# Tuning an antibody Fv against Bacillus CGEA

The target is the CGEA protein from Bacillus: MFLCNLFGCSGTACHIFKNLLPGTVVTVTGKSGNIIGPATFTDFDANSCTVTLVEEISVSPPTTSVTKISCKEIESVTFII

The starting Fv, with its heavy chain (HC) and light chain (LC) each numbered sequentially: VH: QVQLQESGGGLVNLGGSMTLSCVASGFTFDNALMSWVRQTPEKTLELVAAIITVGDSTYYPDTLKGRVTISRDNAKKTLYLQMSSLNFEDTALYYCARIHVTYQSIAYWGQGTTVTVSS VL: DIELTQSPPSLPVSLGDQVSISCRSSQSHLLLNGIYYLHWYLQKPGQSPKLVIYKNSDRASGVPDRFSGSGSGTDFTLKISRVAAEDLGLYFCSQNLNLSLTFGSGTKLEIK

The two are predicted to dock like this:
């Protein structure tokens, strides 16, 4: 955490999310190979390098989940402009 | 069961302002992607505003920016739409709607509240 | 913005007919990760719109199997294999990707 704040949010994924409009539907692959998405990108916190992604996990009743992930732990981002 | 109940519509003078409310129940409102969709007298459907729960980001069509504000009160499970500088094209039936966060379809619509702009 | 053109604007039918409603998108980018962000709604007189088909081909809860959606690229179709009285009303296609929601102009399904 401290080193992230000291050096800023560097790397390809961090640059992408810094400029991405909230509401964009994305799929991310983490460096561990885990996949999150399709999910809606809702927030990027440049102080902590944290991306917030929201997914629908139930339809009746509608239930959402919130995932917070460091942009430094993201290998790839798929989205449509 | 999911319920969305709109209120606050009515007659408003040209150039006036008004606030619509939508009370929600039957789902986790705090994390929901909520919106206002209106239907004109010609039956055309149009997005008016959307609000993304986490981060409180809002979306407005370019034609409405500066005149509308969407907001929410999670404690009251209530969605709001503030409209100002109303014109005749704002006459419509206004629906509160929950947008599926991932697929962005709308399975849950309220009954609507009618706004009529008169001179 | 993505424009959705529906045809026909009015579709007179007899009960039991098979019918098709067309929705054409001005742009082909409705597909993301194998998912089309194209949906169909039915609005019966005096009622709110109701979701019939989402993601191009998936039926919403409670929708009978006489409804089917198909299409790819820019051309999408809603089919009703045997029109029942409860199927009459105004049909809309919609696309909603990245909150850029637009609706088609509508197709009125009505008795001849």
């Amino acid at each position: 955490m401290f080193l992230c704040n000291l050096f800023g949010c560097s790397g390809t994924a961090c640059h992408i999310f810094k400029n991405l409009l909230p509401g964009t539907v994305v799929t991310v692959t983490g460096k561990s190979g885990n996949i999150i998405g399709p999910a809606t990108f809702t927030d990027f916190d440049a102080n902590s390098c944290t991306v917030t992604l929201v997914e629908e996990i139930s339809v009746s009743p509608p239930t959402t989940s919130v995932t917070k992930i460091s942009c430094k732990e993201i290998e790839s981002v798929t989205f449509i402009i | 069961q999911v319920q969305l109940q709109e209120s606050g519509g009515g007659l408003v003078n040209l150039g006036g302002s008004m606030t619509l409310s939508c009370v929600a129940s039957g789902f986790t409102f705090d994390n929901a992607l909520m919106s206002w969709v209106r239907q004109t007298p010609e039956k055309t459907l149009e997005l008016v505003a959307a609000i993304i729960t986490v981060g409180d980001s809002t979306y407005y069509p370019d034609t409405l920016k500066g005149r509308v504000t969407i907001s929410r009160d999670n404690a009251k499970k209530t969605l709001y739409l503030q409209m100002s500088s109303l014109n005749f094209e704002d006459t419509a039936l206004y629906y509160c709607a929950r947008i599926h966060v991932t697929y962005q379809s709308i399975a849950y619509w309220g009954q609507g509240t009618t706004v009529t702009v008169s001179s | 913005d993505i424009e959705l053109t529906q045809s026909p604007p009015s579709l007179p039918v007899s009960l039991g007919d098979q019918v098709s409603i067309s929705c054409r998108s001005s742009q082909s980018h409705l597909l993301l990760n194998g998912i089309y962000y194209l949906h169909w709604y039915l609005q019966k007189p005096g009622q709110s719109p109701k979701l019939v088909i989402y993601k191009n081909s998936d039926r919403a809860s409670g929708v009978p199997d006489r409804f089917s959606g198909s299409g790819s690229g820019t051309d999408f179709t809603l089919k009703i294999s045997r029109v029942a009285a409860e199927d009459l009303g105004l049909y809309f296609c919609s696309q909603n990707l990245n909150l850029s929601l637009t609706f088609g102009s509508g197709t009125k399904l009505e008795i001849k």

All structures and effects on binding here are computed, not measured, and reflect how a structure prediction model judges each interface.

## Round 1

What does HC V101L + LC N98D do to the starting design?

Result: It underperforms badly in silico. Originally, HC V101 in CDR-H3 makes backbone hydrogen bonds to target T40 and E56 and rests against target V54, E55 and T64. LC N98 in CDR-L3 touches target T24 and hydrogen-bonds to the backbone of V25 and I80. The variant has no reliable pose, and either mutation could be responsible.

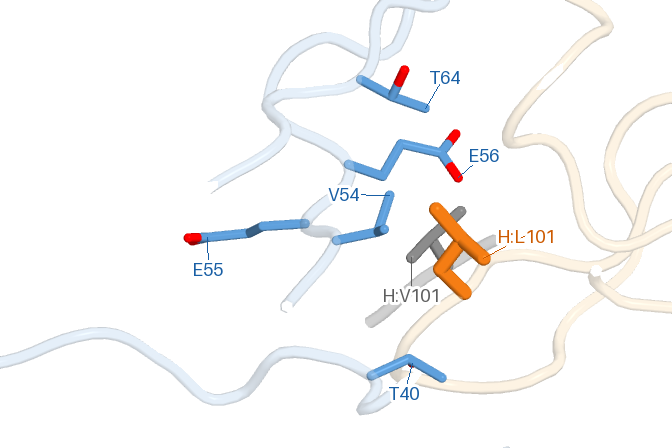
HC V101L near target T40, V54 and E56, with the old side chain gray, the new one orange and target residues blue. Here and below, any dashes link polar atoms that lie close in one sampled model; some don't hold up in repeat predictions, and the text doesn't count them.

## Round 2

How does LC N98E fare alone?

Result: It underperforms in silico, with no dependable pose. Asparagine's amide can both donate and accept hydrogen bonds, while glutamate is longer, charged and only accepts them. That probably suits the target backbone at V25 and I80 less well.

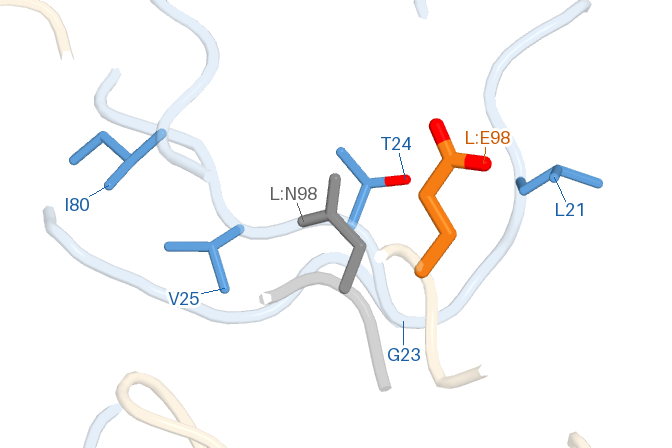
LC N98E beside target T24, V25 and I80.

## Round 3

Does LC L30I, in CDR-L1, matter?

Result: It ties with the running best in silico and is not kept. Neither side chain touches the target consistently. HC V101 loses target T64 and LC L99 loses target G23, at no evident cost.

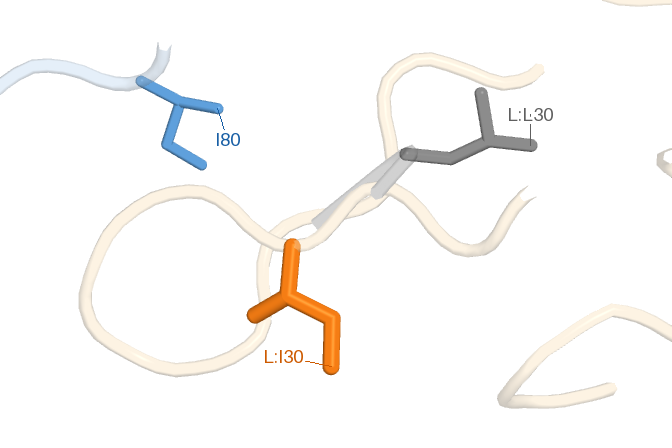
LC L30I near target I80, with the old binder laid onto the new pose.

## Round 4

What about HC T102S, in CDR-H3?

Result: Performance in silico is about unchanged, so threonine stays. Both residues touch target P38 and hydrogen-bond to the E56 backbone. Serine adds a bond to the P38 backbone, while HC V101 gains contact with target E56 and HC Y103 with P38. The methyl group seems dispensable, and extra contacts need not mean improvement.

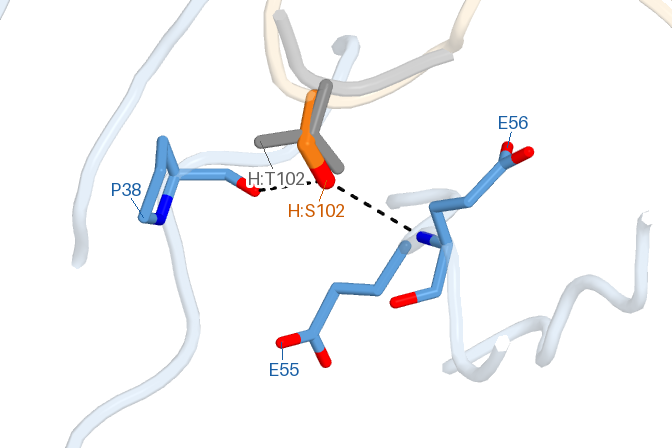
HC T102S with target P38, E55 and E56.

## Round 5

How does HC N31E + LC Y37R + LC N98R compare?

Result: The trio heavily underperforms in silico and cannot be placed with confidence. Beforehand, HC N31 in CDR-H1 grazes target T64 and V66, and LC Y37 in CDR-L1 lies against target V25. Charges there, or replacing the LC N98 amide, could each do harm.

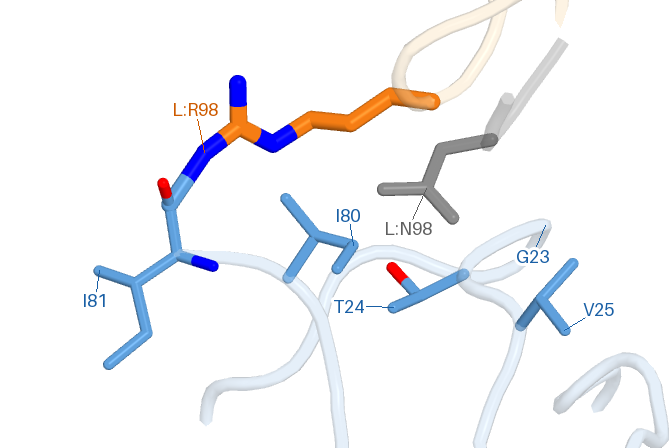
LC N98R near target T24, V25 and I80.

## Round 6

What follows from HC V101P + HC Q104L, both in CDR-H3?

Result: The pair underperforms in silico, and its pose is uncertain. Proline lacks a backbone NH, which may disrupt the bonding of HC 101 to target T40 and E56. Leucine also removes the amide of HC Q104, a neighbour of target V25, so the cause is unresolved.

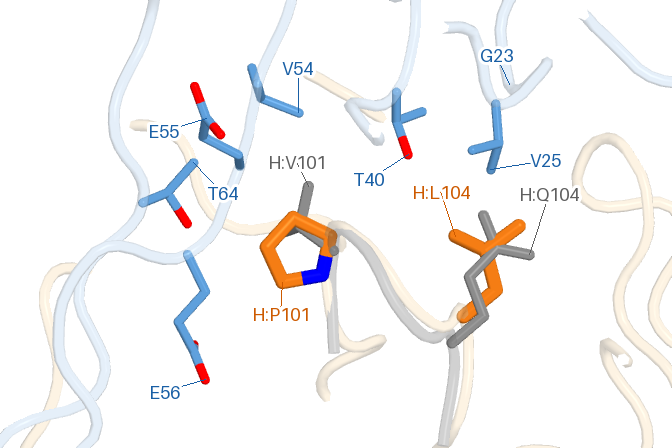
HC V101P + HC Q104L near target V25, T40 and E56.

## Round 7

Does HC I52L, in CDR-H2, make a difference?

Result: It draws level in silico and is set aside. Isoleucine touches target P22 and T42, whereas leucine touches P22 and G23. Either hydrophobic shape apparently serves.

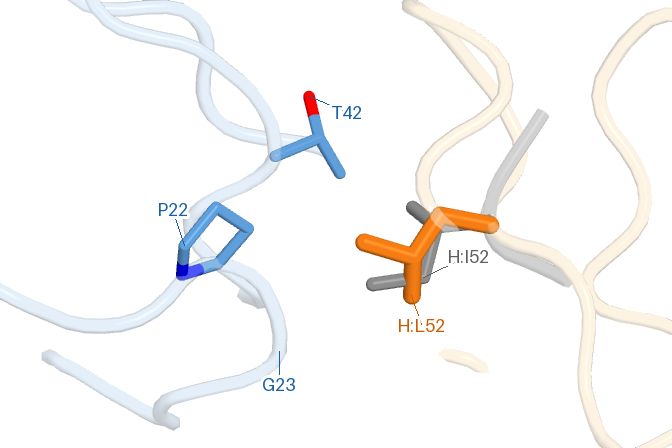
HC I52L with target P22, G23 and T42.

## Round 8

What happens with HC T102R + LC L31N + LC L99F?

Result: In silico, it underperforms by a wide margin. No trustworthy pose emerges. Bulk is added at HC 102, beside target P38, and at LC 99 in CDR-L3, beside target G23, so crowding is plausible. LC L31 in CDR-L1, which only brushes target I80, also turns polar.

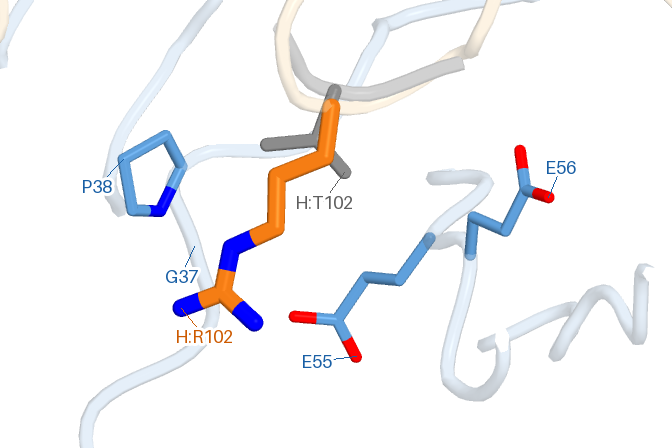
HC T102R near target P38 and E56.

## Round 9

How does HC V54P + HC H100Y + LC L99Y perform?

Result: It severely underperforms in silico, without a settled pose. HC V54 in CDR-H2 originally touches target V54 and V66 and makes a backbone hydrogen bond to T42, which proline might prevent. Larger rings also replace HC H100, against target E56, and LC L99. Their effects cannot be separated.

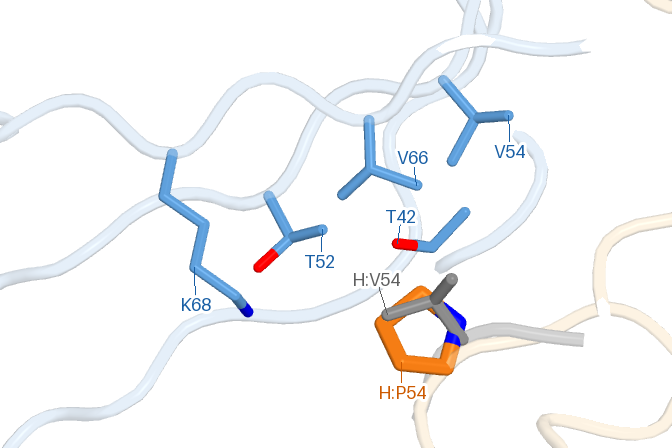
HC V54P near target T42, V54 and V66, with the variant laid onto the earlier design's pose.

## Round 10

What does HC S57V + HC Q104L + LC L32G bring?

Result: This set underperforms in silico, and its placement is unclear. Glycine removes the CDR-L1 leucine that covers target T78 and I80. Meanwhile, polar HC residues beside target P22 (S57) and V25 (Q104) become hydrophobic. Any of these could contribute.

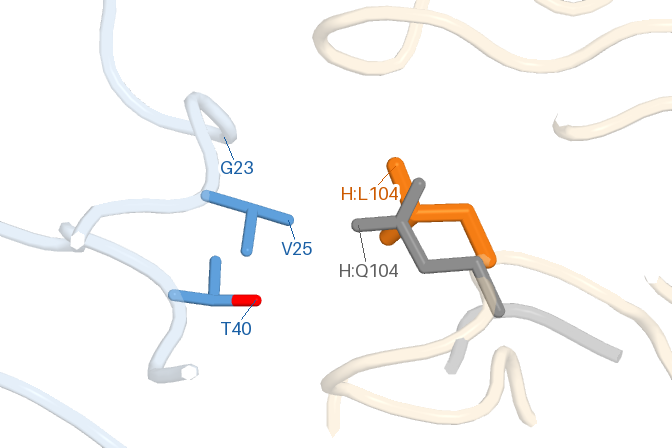
HC Q104L near target G23, V25 and T40.

## Round 11

Where does HC V101A + LC L31V land?

Result: It outperforms the start in silico and becomes the running best. HC A101 keeps the backbone bonds to target T40 and E56 and contact with V54 and E55, but lets go of T64. LC V31 still only brushes target I80. Elsewhere, HC N31 settles against target V66, HC L33 reaches T40, and HC R98 hydrogen-bonds to T64. A smaller residue at HC 101 may allow closer seating, though neither mutation is tested alone.

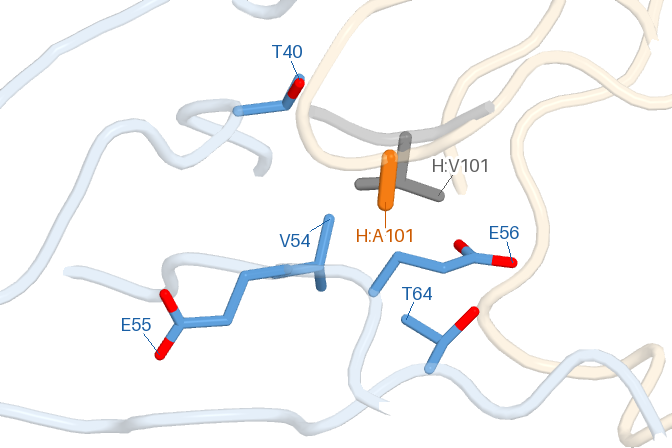
HC V101A with target T40, V54, E55, E56 and T64.

## Round 12

What is the effect of HC N31K?

Result: Lysine outperforms asparagine in silico and is carried forward. Both lie against target T64 and V66, so the contacts do not explain the gain. Lysine's longer hydrocarbon stem may cover them better.

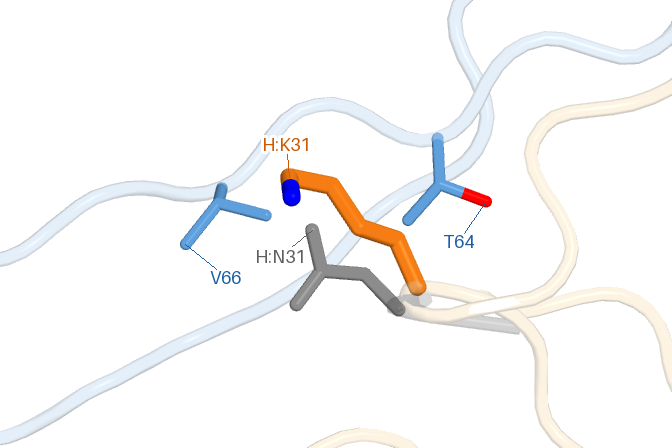
HC N31K against target T64 and V66.

## Round 13

How does HC F27Y + HC T53L + HC V54I measure up?

Result: The combination outperforms the running best in silico and replaces it. In CDR-H1, HC Y27 rests on target P62, which phenylalanine by now only skims. HC T53 grazes target T42 and V54, while L53 has no lasting contact. HC 54 trades target T42 and D43 for V66. Better nonpolar packing may help, but no single mutation can be credited.

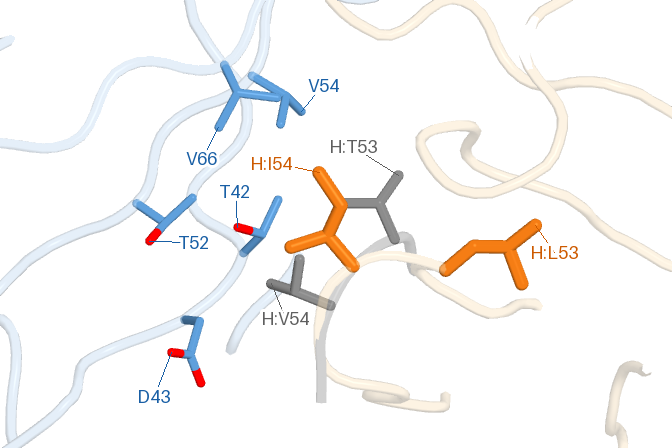
HC V54I + HC T53L near target T42, D43, V54 and V66.

## Round 14

What comes of HC Q104T + LC Y37V?

Result: The shorter pair greatly underperforms in silico. In the running best, HC Q104 hydrogen-bonds to target T40 and the G23 backbone and touches V25. Threonine loses those bonds and scarcely reaches V25. LC V37 and LC L97 both lose contact with V25, suggesting that this patch needs side chains with reach.

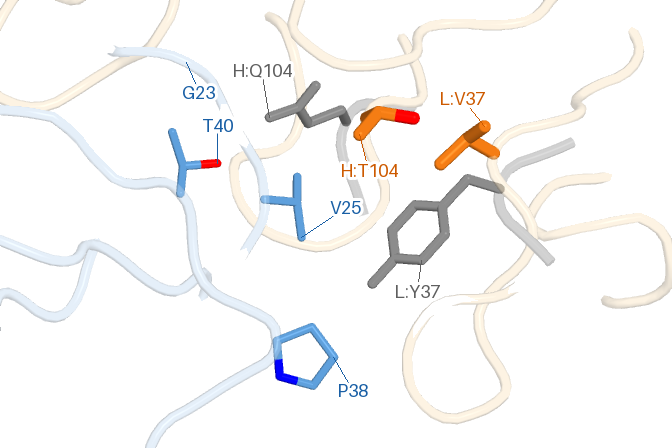
HC Q104T + LC Y37V near target G23, V25 and T40.

## Round 15

How does HC I54Y + HC A101H + HC Q104N do?

Result: It underperforms sharply in silico, leaving no credible pose. Rings may crowd target V66 at HC 54, or target V54 and E55 at HC 101. Asparagine keeps the amide at HC 104 but may be too short to bridge target G23 and T40.

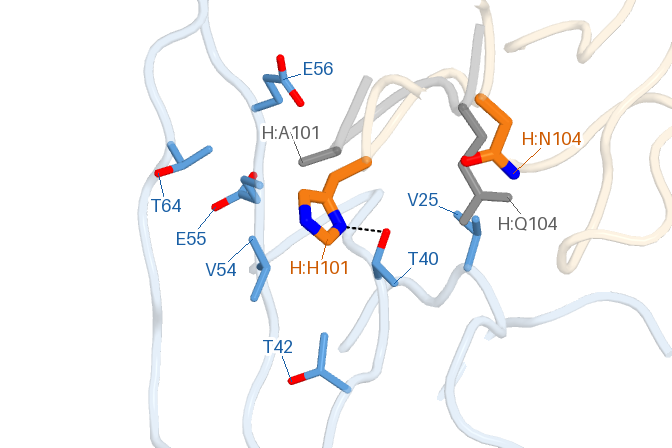
HC A101H + HC Q104N near target V25, T40, V54 and E56.

## Round 16

What does HC R98V, at the base of CDR-H3, change?

Result: Valine underperforms arginine by far in silico. Arginine forms a salt bridge with target E56 and lies against P62, while valine makes no stable contact. This isolated mutation suggests that the long, positive side chain is a key anchor.

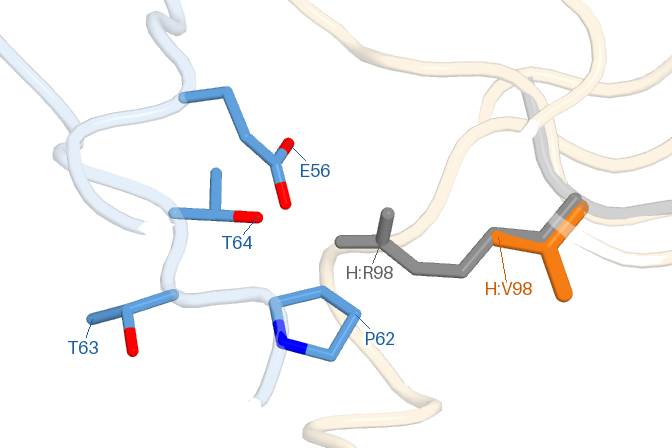
HC R98V near target E56 and P62.

## Round 17

How does LC L99F fare by itself?

Result: It underperforms the running best in silico. Leucine touches target G23, and phenylalanine fails to hold that contact. A rigid ring probably fits poorly here, consistent with rounds 8 and 9.

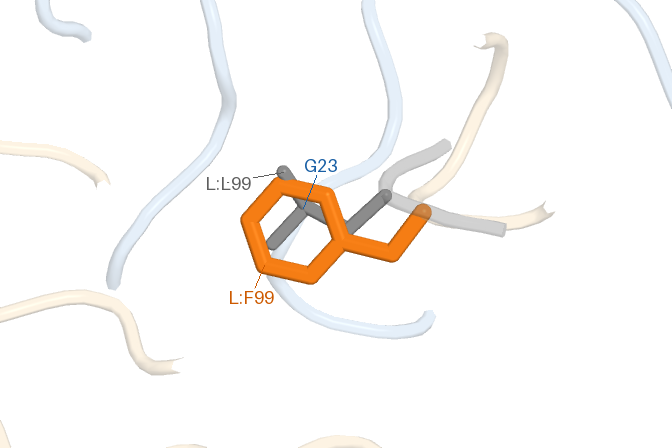
LC L99F beside target G23.

## The overall best

The round 13 design carries HC F27Y + HC N31K + HC T53L + HC V54I + HC V101A + LC L31V. It far outperforms the start in silico, with a confidently predicted interface.

Its sequence is: VH: QVQLQESGGGLVNLGGSMTLSCVASGYTFDKALMSWVRQTPEKTLELVAAIILIGDSTYYPDTLKGRVTISRDNAKKTLYLQMSSLNFEDTALYYCARIHATYQSIAYWGQGTTVTVSS VL: DIELTQSPPSLPVSLGDQVSISCRSSQSHLVLNGIYYLHWYLQKPGQSPKLVIYKNSDRASGVPDRFSGSGSGTDFTLKISRVAAEDLGLYFCSQNLNLSLTFGSGTKLEIK

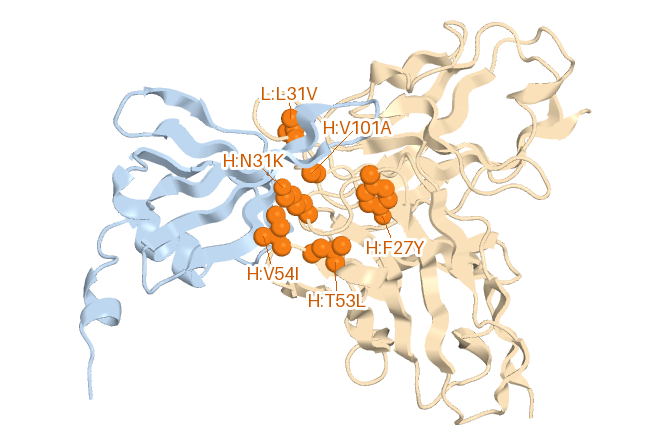
The whole final complex, with the target pale blue, the binder pale orange and side chains that differ from the start as orange spheres.

## What this target wants

The predictions favor a CDR-H3 anchored at target E56. That means arginine at HC 98 for the salt bridge, a small residue such as alanine at HC 101 with its backbone free to bond, and threonine or serine at HC 102.

Around target G23 to V25, they favor amides at HC Q104 and LC N98, leucine at LC 99, and nonpolar cover from LC L32, Y37 and L97. Target P22 accepts isoleucine or leucine at HC 52. Along target P62, T64 and V66, lysine is preferred at HC 31, while HC Y27 and I54 are supported only as part of a combination.

The clearest mutations to avoid are HC R98V, LC N98E and LC L99F, each tested alone. Combinations also argue, less firmly, against proline or aromatic rings at HC 54 and 101, arginine at HC 102, and shortening HC Q104 or LC Y37.